A tryptophan on a beta strand, with leucine, valine, proline and glutamate nearby, marks this site on archease from Planctomycetota. The binder is a nanobody, and each chain is numbered sequentially. All structures and binding outcomes here are computed predictions, not measurements.

Target: MYEMFEHTADLGIHVRAATLESLLVDAARGLTAVIATDPGRIEPTVEEHFAVAGADPAWLLLDWVAEVHAAFEVRRMLFRDFEVAVSESGLEATARGERYDPARHSLAHEVKAVTQHDLAVQPTADGWEARFIVDI

Starting nanobody: EVQLQESGGGLVQAGGSLRLSCAASGSSSTFKYMGWYRQAPGKQREVVAVIYIGFAPYYVDSVKGRFTISRDNAKNTVYLQMNSLKPEDTAVYYCNVQDADDPYEGEWGKGTLVTVSS

Co-folded model of the target and the binder:
């Protein structure tokens, strides 16, 4: 015998910024703040580089945030500082942080996935806005 | 400092067409972002259409299929071709341009008035 029940462990992140590049920085900061309780305790001593291809701003955001998430899941890297440049081919990013250290970093949520559910990125009169959902 | 000059507005009957132009001066760099916005009396400024480098143009739903945004990089000029105009399109139209790293490059100009009569 089996029984189905509804269970959702989702967290939404809304981002607003003056430019698309700043929006992508703040999306990565938003994800990091879901993972770590105090991003200010992350020391920016290790630099990593990312490249994400794409020509749709919503899919570009999703893939970018997924790269930041994978860096924690696979390599245990937490980033504090981000620089993002968007071009015709997608984005290039530099992230600065350090390896997770349980003596110095407190974790908030386990992020299982970054999802395309309710994903949106669009220009506004004041810049750009985005929303995305993570499974926790 | 970047200076913006919108032009091409005027009075037109419903169903008519106008072409707006915006020349950006004071910078030699190619802008990653060029856009058109509008503000009707008593309403907030809203986005109309945007070109961002590498992406298909964005249009607000109310103008899709009627308006076309384009740019001429040699002239640092963005255009808005407005066809099948409706009274609801009546507004002051503004352009904006941005470099990705500096939000202050997007200073607003005086705009160009478009009036669509029924």
């Amino acid at each position: 015998m089996y029984e189905m029940f509804e269970h959702t462990a989702d967290l939404g992140i809304h981002v607003r910024a003056a430019t698309l590049e700043s929006l992508l920085v703040d999306a990565a900061r938003g994800l990091t703040a879901v993972i770590a309780t105090d991003p200010g305790r992350i020391e920016p001593t290790v630099e990593e580089h990312f490249a994400v291809a794409g020509a749709d701003p919503a899919w570009l955001l999703l893939d970018w945030v997924a790269e930041v998430h994978a860096a924690f899941e696979v390599r245990r890297m937490l980033f504090r500082d981000f620089e993002v440049a968007v071009s015709e081919s997608g984005l290039e990013a530099t992230a600065r942080g350090e390896r997770y250290d349980p003596a110095r970093h407190s974790l908030a949520h386990e992020v299982k996935a970054v999802t395309q559910h309710d994903l949106a990125v669009q220009p506004t009169a004041d810049g750009w806005e985005a929303r995305f959902i993570v499974d926790i | 400092e970047v200076q913006l000059q919108e032009s091409g507005g005027g009075l037109v009957q419903a169903g008519g067409s106008l072409r707006l132009s915006c020349a950006a001066s004071g910078s030699s760099s190619t802008f990653k972002y060029m856009g058109w916005y509008r503000q009707a009396p008593g309403k907030q400024r809203e986005v109309v259409a945007v070109i961002y480098i590498g992406f298909a143009p964005y249009y607000v739903d109310s103008v899709k299929g009627r308006f076309t945004i384009s740019r001429d990089n040699a002239k640092n000029t963005v255009y808005l071709q407005m066809n099948s105009l409706k009274p609801e399109d009546t507004a002051v139209y503004y352009c904006n341009v941005q470099d990705a790293d500096d939000p202050y490059e997007g200073e607003w100009g005086k705009g160009t008035l478009v009036t669509v009569s029924s």

Every mutation is in the nanobody, and each variant is compared with the baseline, the best design so far.

Q: In CDR2, Tyr52 rests against target Leu20, Val86 and Trp128, Ile53 against Glu88, and Phe55 against Leu20, Ala55 and Pro57. CDR3's Asp101 has no steady partner. Is Tyr52Thr/Ile53Gly/Phe55Leu/Asp101Gly predicted to bind less well than the baseline?

A: Yes, far less well. No reliable pose emerges, perhaps because the smaller side chains remove too much hydrophobic surface.

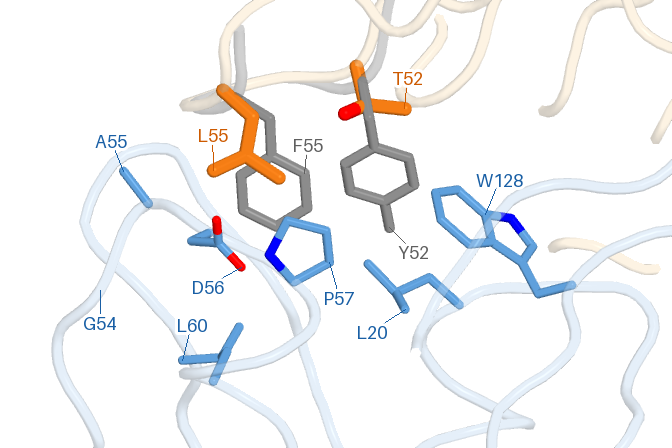
Phe55Leu and Tyr52Thr on the baseline pose near target Leu20, Pro57 and Trp128, with old side chains gray, new ones orange and target residues blue. Throughout, dashed lines are the polar contacts of just the one model drawn; the discussion ignores those that don't recur across predictions.

Q: CDR2's Gly54 grazes target Ala55 and Glu88, while CDR3's Gly106 makes no lasting contact. Which way does Gly54Arg/Gly106Leu move predicted binding?

A: Neither way. Arg54 lies against target Glu88 and Leu106 brushes Ala18, apparently adding little.

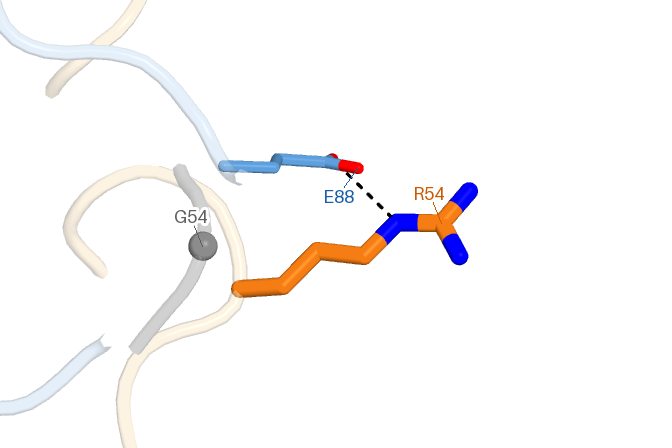
Gly54Arg beside target Glu88.

Q: Tyr52Phe/Ala100Ser alters the ring on target Leu20, Val86 and Trp128, plus a noncontacting CDR3 residue. Does it leave predicted affinity intact?

A: No, affinity drops sharply, and the pose becomes uncertain. The missing hydroxyl may matter, though the mutations are not separated.

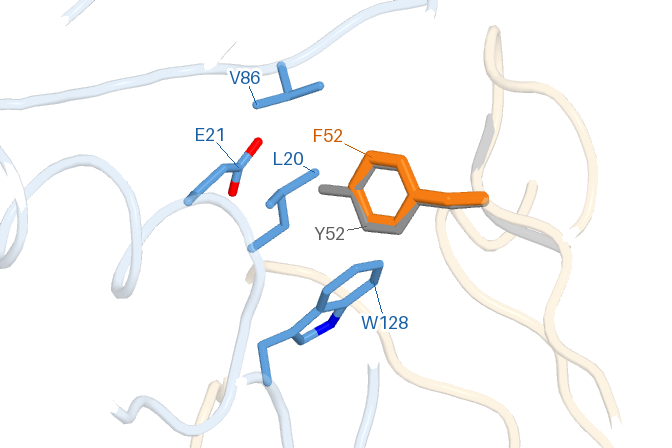
Tyr52Phe among target Leu20, Glu21, Val86 and Trp128.

Q: Tyr52Arg replaces that same ring alone. Is the modelled binder stronger, weaker or unchanged?

A: Much weaker, with no dependable pose. A flexible, charged side chain probably suits this largely nonpolar patch poorly.

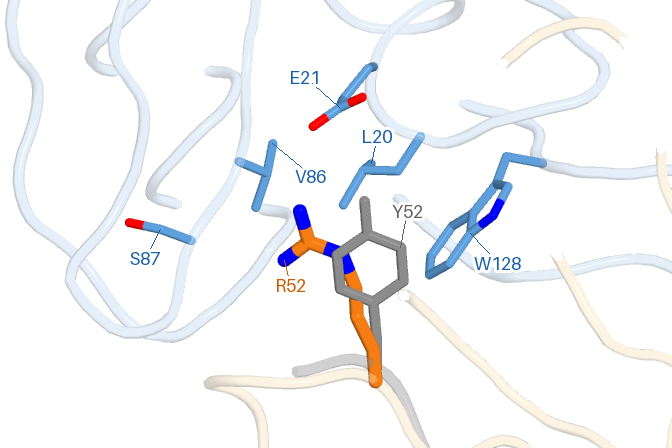
Tyr52Arg on the baseline pose, near target Leu20, Val86 and Trp128.

Q: CDR1's Tyr33 leans on target Trp128, and binder Gly54 skims Ala55 and Glu88. Is Tyr33Gln/Gly54Arg expected to bind less well?

A: No, it binds better and becomes the baseline. Gln33 keeps the packing and adds a hydrogen bond to target Trp128, while Arg54 forms a salt bridge with Glu88. Either polar pairing could help.

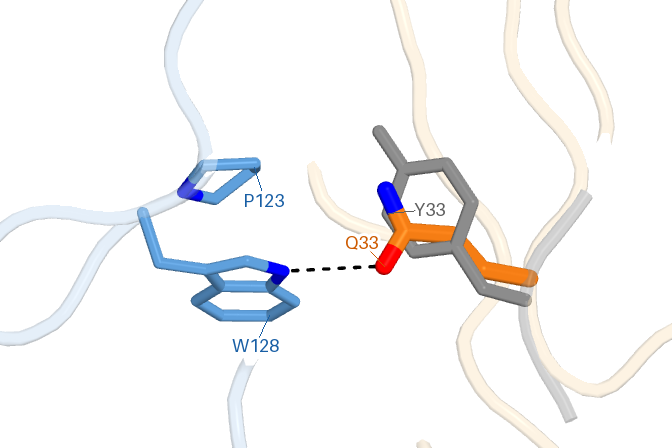
Tyr33Gln beside target Pro123 and Trp128.

Q: Binder Gly106 still lacks a steady partner. In which direction does Gly106Leu alone shift computed binding?

A: Upward, and it is carried forward. Leu106 settles against target Thr19, plausibly burying more surface. Elsewhere, Tyr52 gains a hydrogen bond to target Glu21, and Arg54 loses its salt bridge. This leucine brought no gain alongside Tyr33, so context seems to matter.

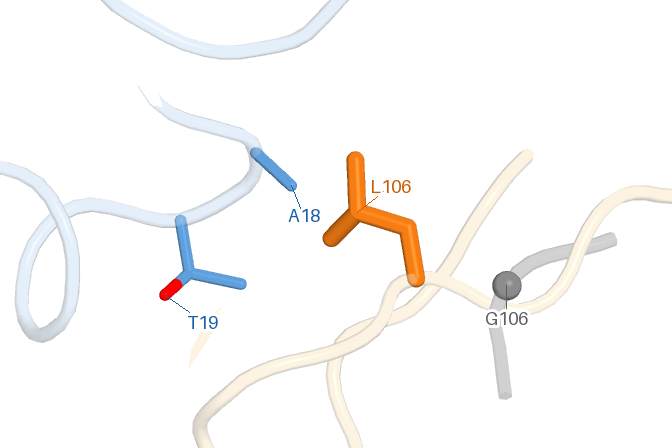
Gly106Leu beside target Ala18 and Thr19.

Q: Tyr52 now engages target Glu21 as well as its nonpolar patch, and CDR2's Tyr58 covers Gln122 and Pro123. Does Tyr52Lys/Tyr58Pro preserve predicted affinity?

A: No, it falls steeply, leaving no credible pose. Both rings are gone, and proline may also distort the backbone.

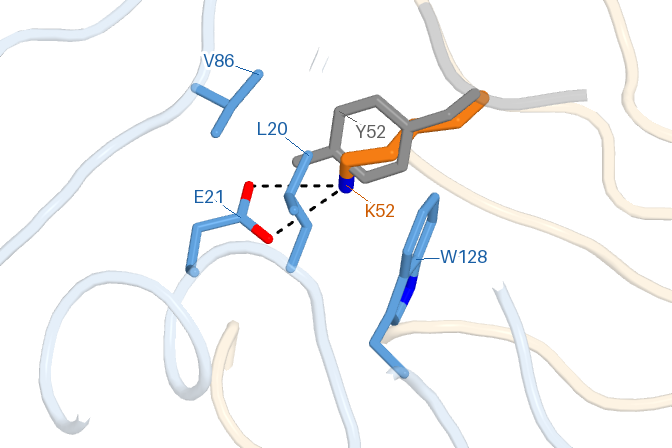
Tyr52Lys among target Leu20, Glu21, Val86 and Trp128.

Q: Arg54 hydrogen-bonds to the target backbone at Ala53, Gly54 and Glu88, while Tyr58 meets Gln122 and Pro123. Is Arg54Gly/Tyr58Phe predicted to be stronger, weaker or unchanged?

A: About unchanged. Phe58 keeps both partners, suggesting that the hydroxyl is dispensable, and the glycine only grazes target Ala55 and Glu88.

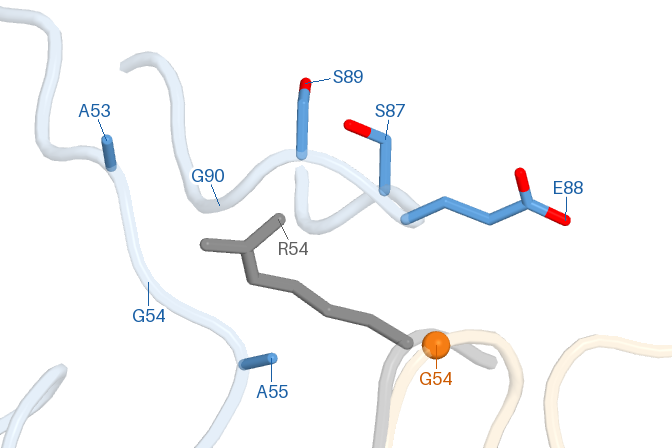
Arg54Gly near target Ala53, Gly54 and Glu88.

Q: CDR1's Lys32 makes a salt bridge with target Glu21 and a hydrogen bond to Val86's backbone, and CDR3's Glu105 brushes Thr19. Lys32Arg/Tyr52Arg/Tyr58Leu/Glu105Asp changes both, along with the rings on target Leu20 and Pro123. Is it expected to bind less well?

A: Yes, far less well. The nanobody cannot be placed reliably, and Tyr52Arg, already damaging alone, could suffice to explain that.

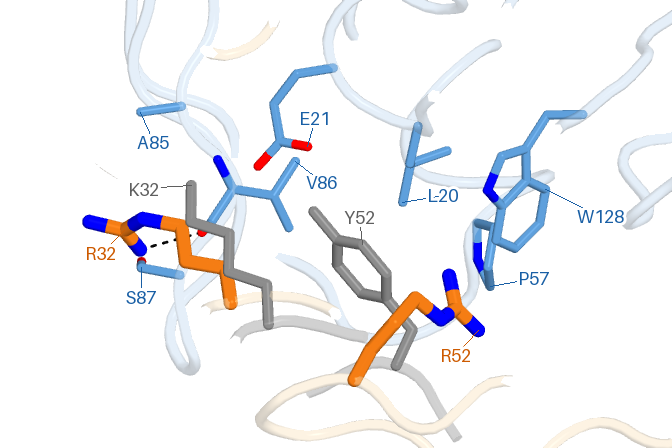
Tyr52Arg and Lys32Arg on the baseline pose, near target Glu21, Val86 and Trp128.

Q: Lys32 pairs with target Glu21, CDR2's Val50 touches Pro123, Ile53 touches Ser87, and Arg54 bonds to the target backbone. Which way does Lys32Phe/Val50Phe/Ile53Lys/Arg54Asn move modelled binding?

A: Downward. Phe32 and Asn54 hardly reach the target, Phe50 adds contact with Trp128, and Lys53 takes over the bonds to Glu21 and Val86. The relocated lysine may be an imperfect substitute, though any of these mutations could contribute.

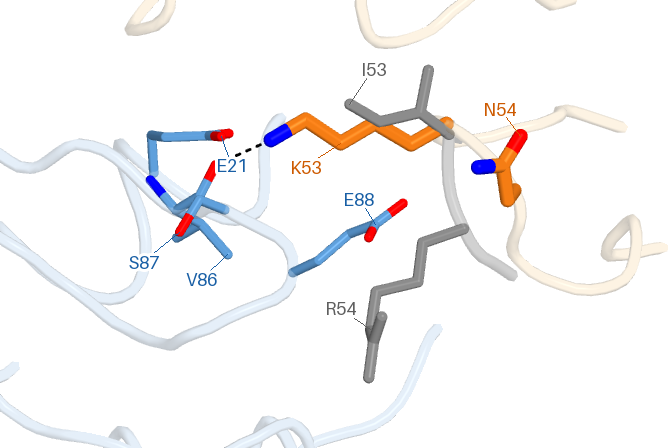
Arg54Asn and Ile53Lys near target Glu21, Val86 and Glu88, with the baseline laid onto the new pose.

Q: Ser28Ile/Arg54Gly/Tyr58Phe/Asp102Asn combines the earlier neutral pair, facing target Glu88 and Pro123, with noncontacting positions in CDR1 and CDR3. Does predicted affinity stay intact?

A: No, it drops. Phe58 retains target Pro123 but not Gln122, and neither Ile28 nor Asn102 finds a steady partner. The contacts do not clearly explain the loss.

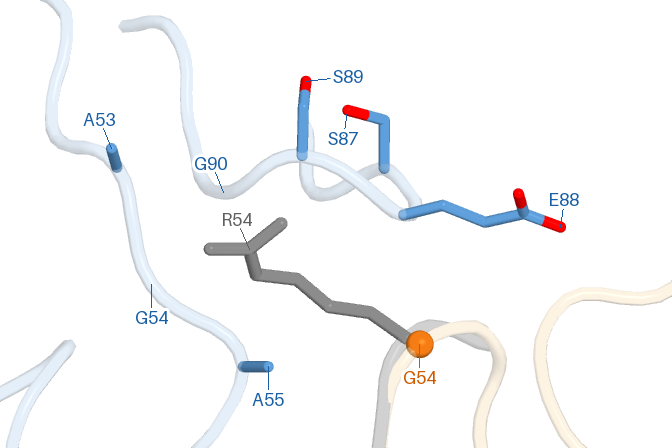
Arg54Gly near target Ala53, Ala55 and Glu88.

Q: Lys32 and Tyr52 both engage target Glu21 and Val86. Does Lys32Leu/Tyr52Met give a stronger, weaker or unchanged binder in the predictions?

A: A much weaker one. Met52 still touches target Leu20 and Trp128, but Leu32 only skims Glu21 and Val86. Losing the polar bonds and the ring together is the likely cost.

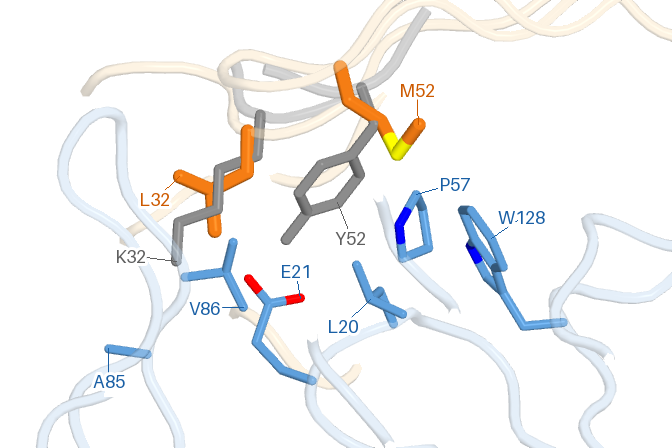
Tyr52Met and Lys32Leu among target Leu20, Glu21, Val86 and Trp128.

Q: Tyr52 spans target Leu20, Glu21, Val86 and Trp128, and Phe55 covers Ala55, Asp56, Pro57 and Leu60. Is Tyr52Leu/Phe55Tyr predicted to bind less well?

A: Yes, less well. Leu52 retains only target Trp128. Tyr55 keeps its neighbours and hydrogen-bonds to the backbone of target Ala53, possibly softening the loss.

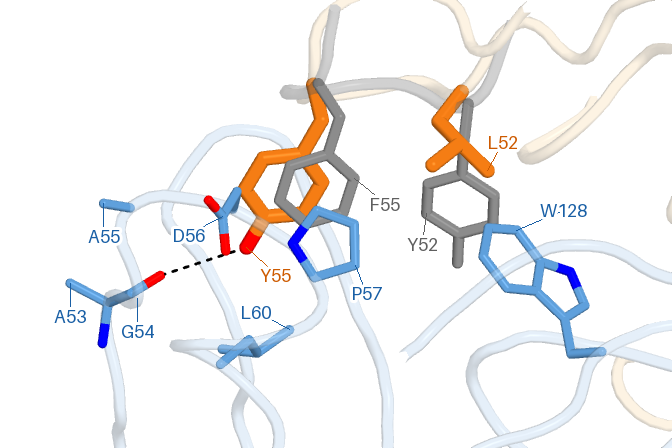
Phe55Tyr and Tyr52Leu near target Ala53, Pro57 and Trp128.

Q: Arg54Gly alone removes the side chain bonded to target Ala53, Gly54 and Glu88. In which direction does computed binding move?

A: It stays about level. Glycine makes only glancing contact, so the arginine seems optional, which points to Tyr33Gln as the source of their shared gain. The baseline keeps Arg54.

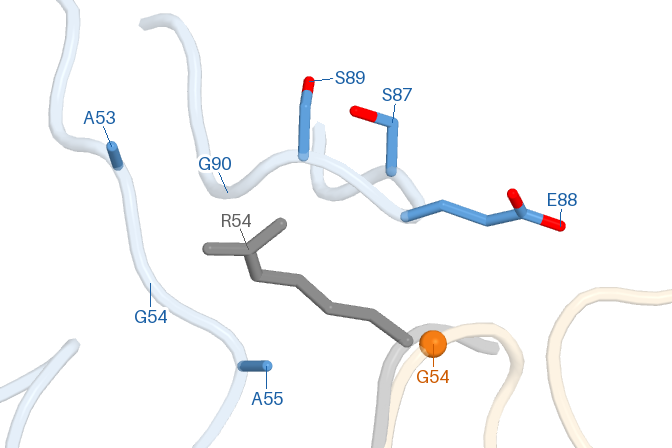
Arg54Gly beside target Ala53, Gly54 and Glu88.

Q: Ile53 rests on target Ser87, and Glu105 grazes Thr19. Does Ile53Asn/Glu105Asn leave predicted affinity intact?

A: Yes, essentially intact. Asn53 bonds to the backbone of target Ser87 and touches Glu88, while Asn105 still grazes Thr19. Arg54 loses some backbone bonds, perhaps offsetting the new one.

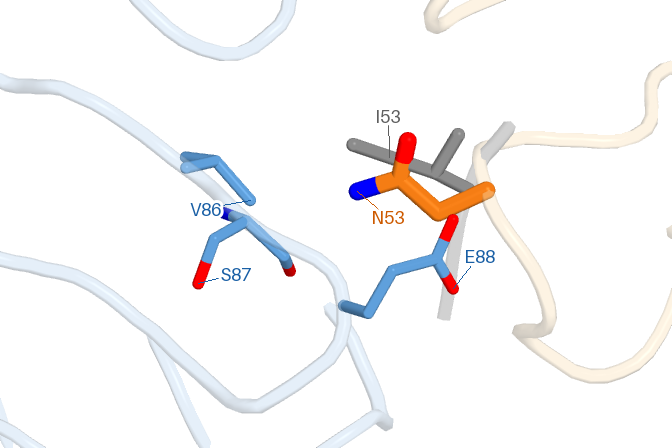
Ile53Asn beside target Val86, Ser87 and Glu88.

Q: Tyr52Phe removes only the hydroxyl from the residue bonded to target Glu21 and nestled against Leu20, Val86 and Trp128. Is modelled binding stronger, weaker or unchanged?

A: Much weaker. Phe52 keeps only target Trp128. The hydroxyl may help seat the ring, since a Phe52 variant also fared badly before the Glu21 bond appeared.

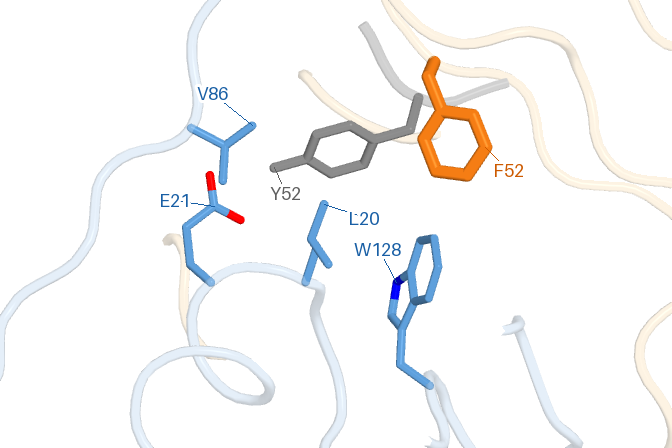
Tyr52Phe among target Leu20, Glu21, Val86 and Trp128.

Q: Arg54 bonds to the target backbone, Tyr58 covers target Gln122 and Pro123, and CDR3's Asp99 and Asp102 lack steady partners. Is Arg54Gly/Tyr58Trp/Asp99Glu/Asp102Asn expected to bind less well?

A: No, it binds better and becomes the baseline. Trp58 lies on target Pro123, Asn102 brushes Thr19, the glycine skims Ala55 and Glu88, and Glu99 stays free. Tyr52 loses target Glu21 and Trp128, so neither contact appears essential. A broader ring against proline may help, but no variant isolates it.

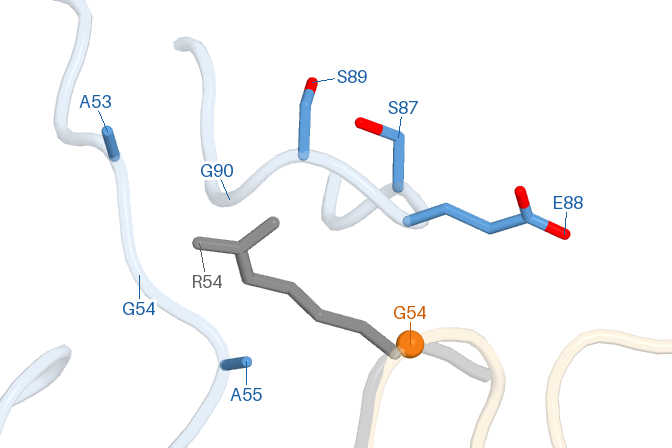
Arg54Gly near target Ala53, Ala55 and Glu88.

The best design carries Tyr33Gln/Tyr58Trp/Asp99Glu/Asp102Asn/Gly106Leu and is predicted to bind far better than the start.

Final nanobody: EVQLQESGGGLVQAGGSLRLSCAASGSSSTFKQMGWYRQAPGKQREVVAVIYIGFAPWYVDSVKGRFTISRDNAKNTVYLQMNSLKPEDTAVYYCNVQEADNPYELEWGKGTLVTVSS

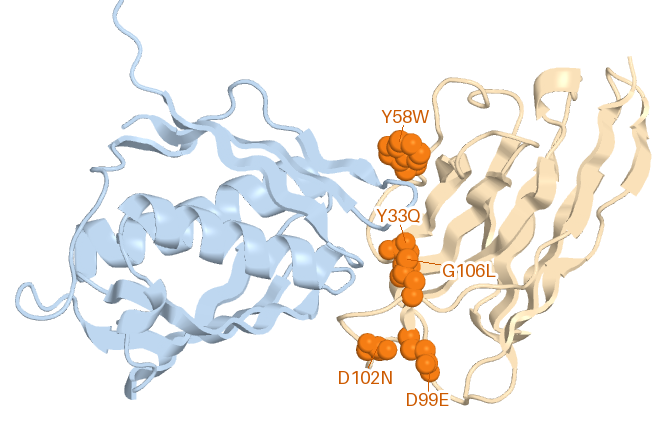
The final complex, with the target pale blue, the nanobody pale orange and side chains that differ from the start as orange spheres.

The predictions favor tyrosine at binder position 52, against target Leu20 and Val86. Every variant replacing it fares worse, even with phenylalanine. They also favor a hydrogen-bonding glutamine at 33 beside target Trp128 and, alongside it, a nonpolar leucine at 106.

Less certainly, because these positions change only in combinations, they favor lysine at 32 for target Glu21, an aromatic ring at 55 for the patch around target Pro57, and another at 58, possibly best as tryptophan, for target Pro123. Binder position 53 tolerates isoleucine or asparagine, and 54 glycine or arginine. The changes to avoid are replacing Tyr52, stripping CDR2 of its rings and, probably, making Lys32 nonpolar.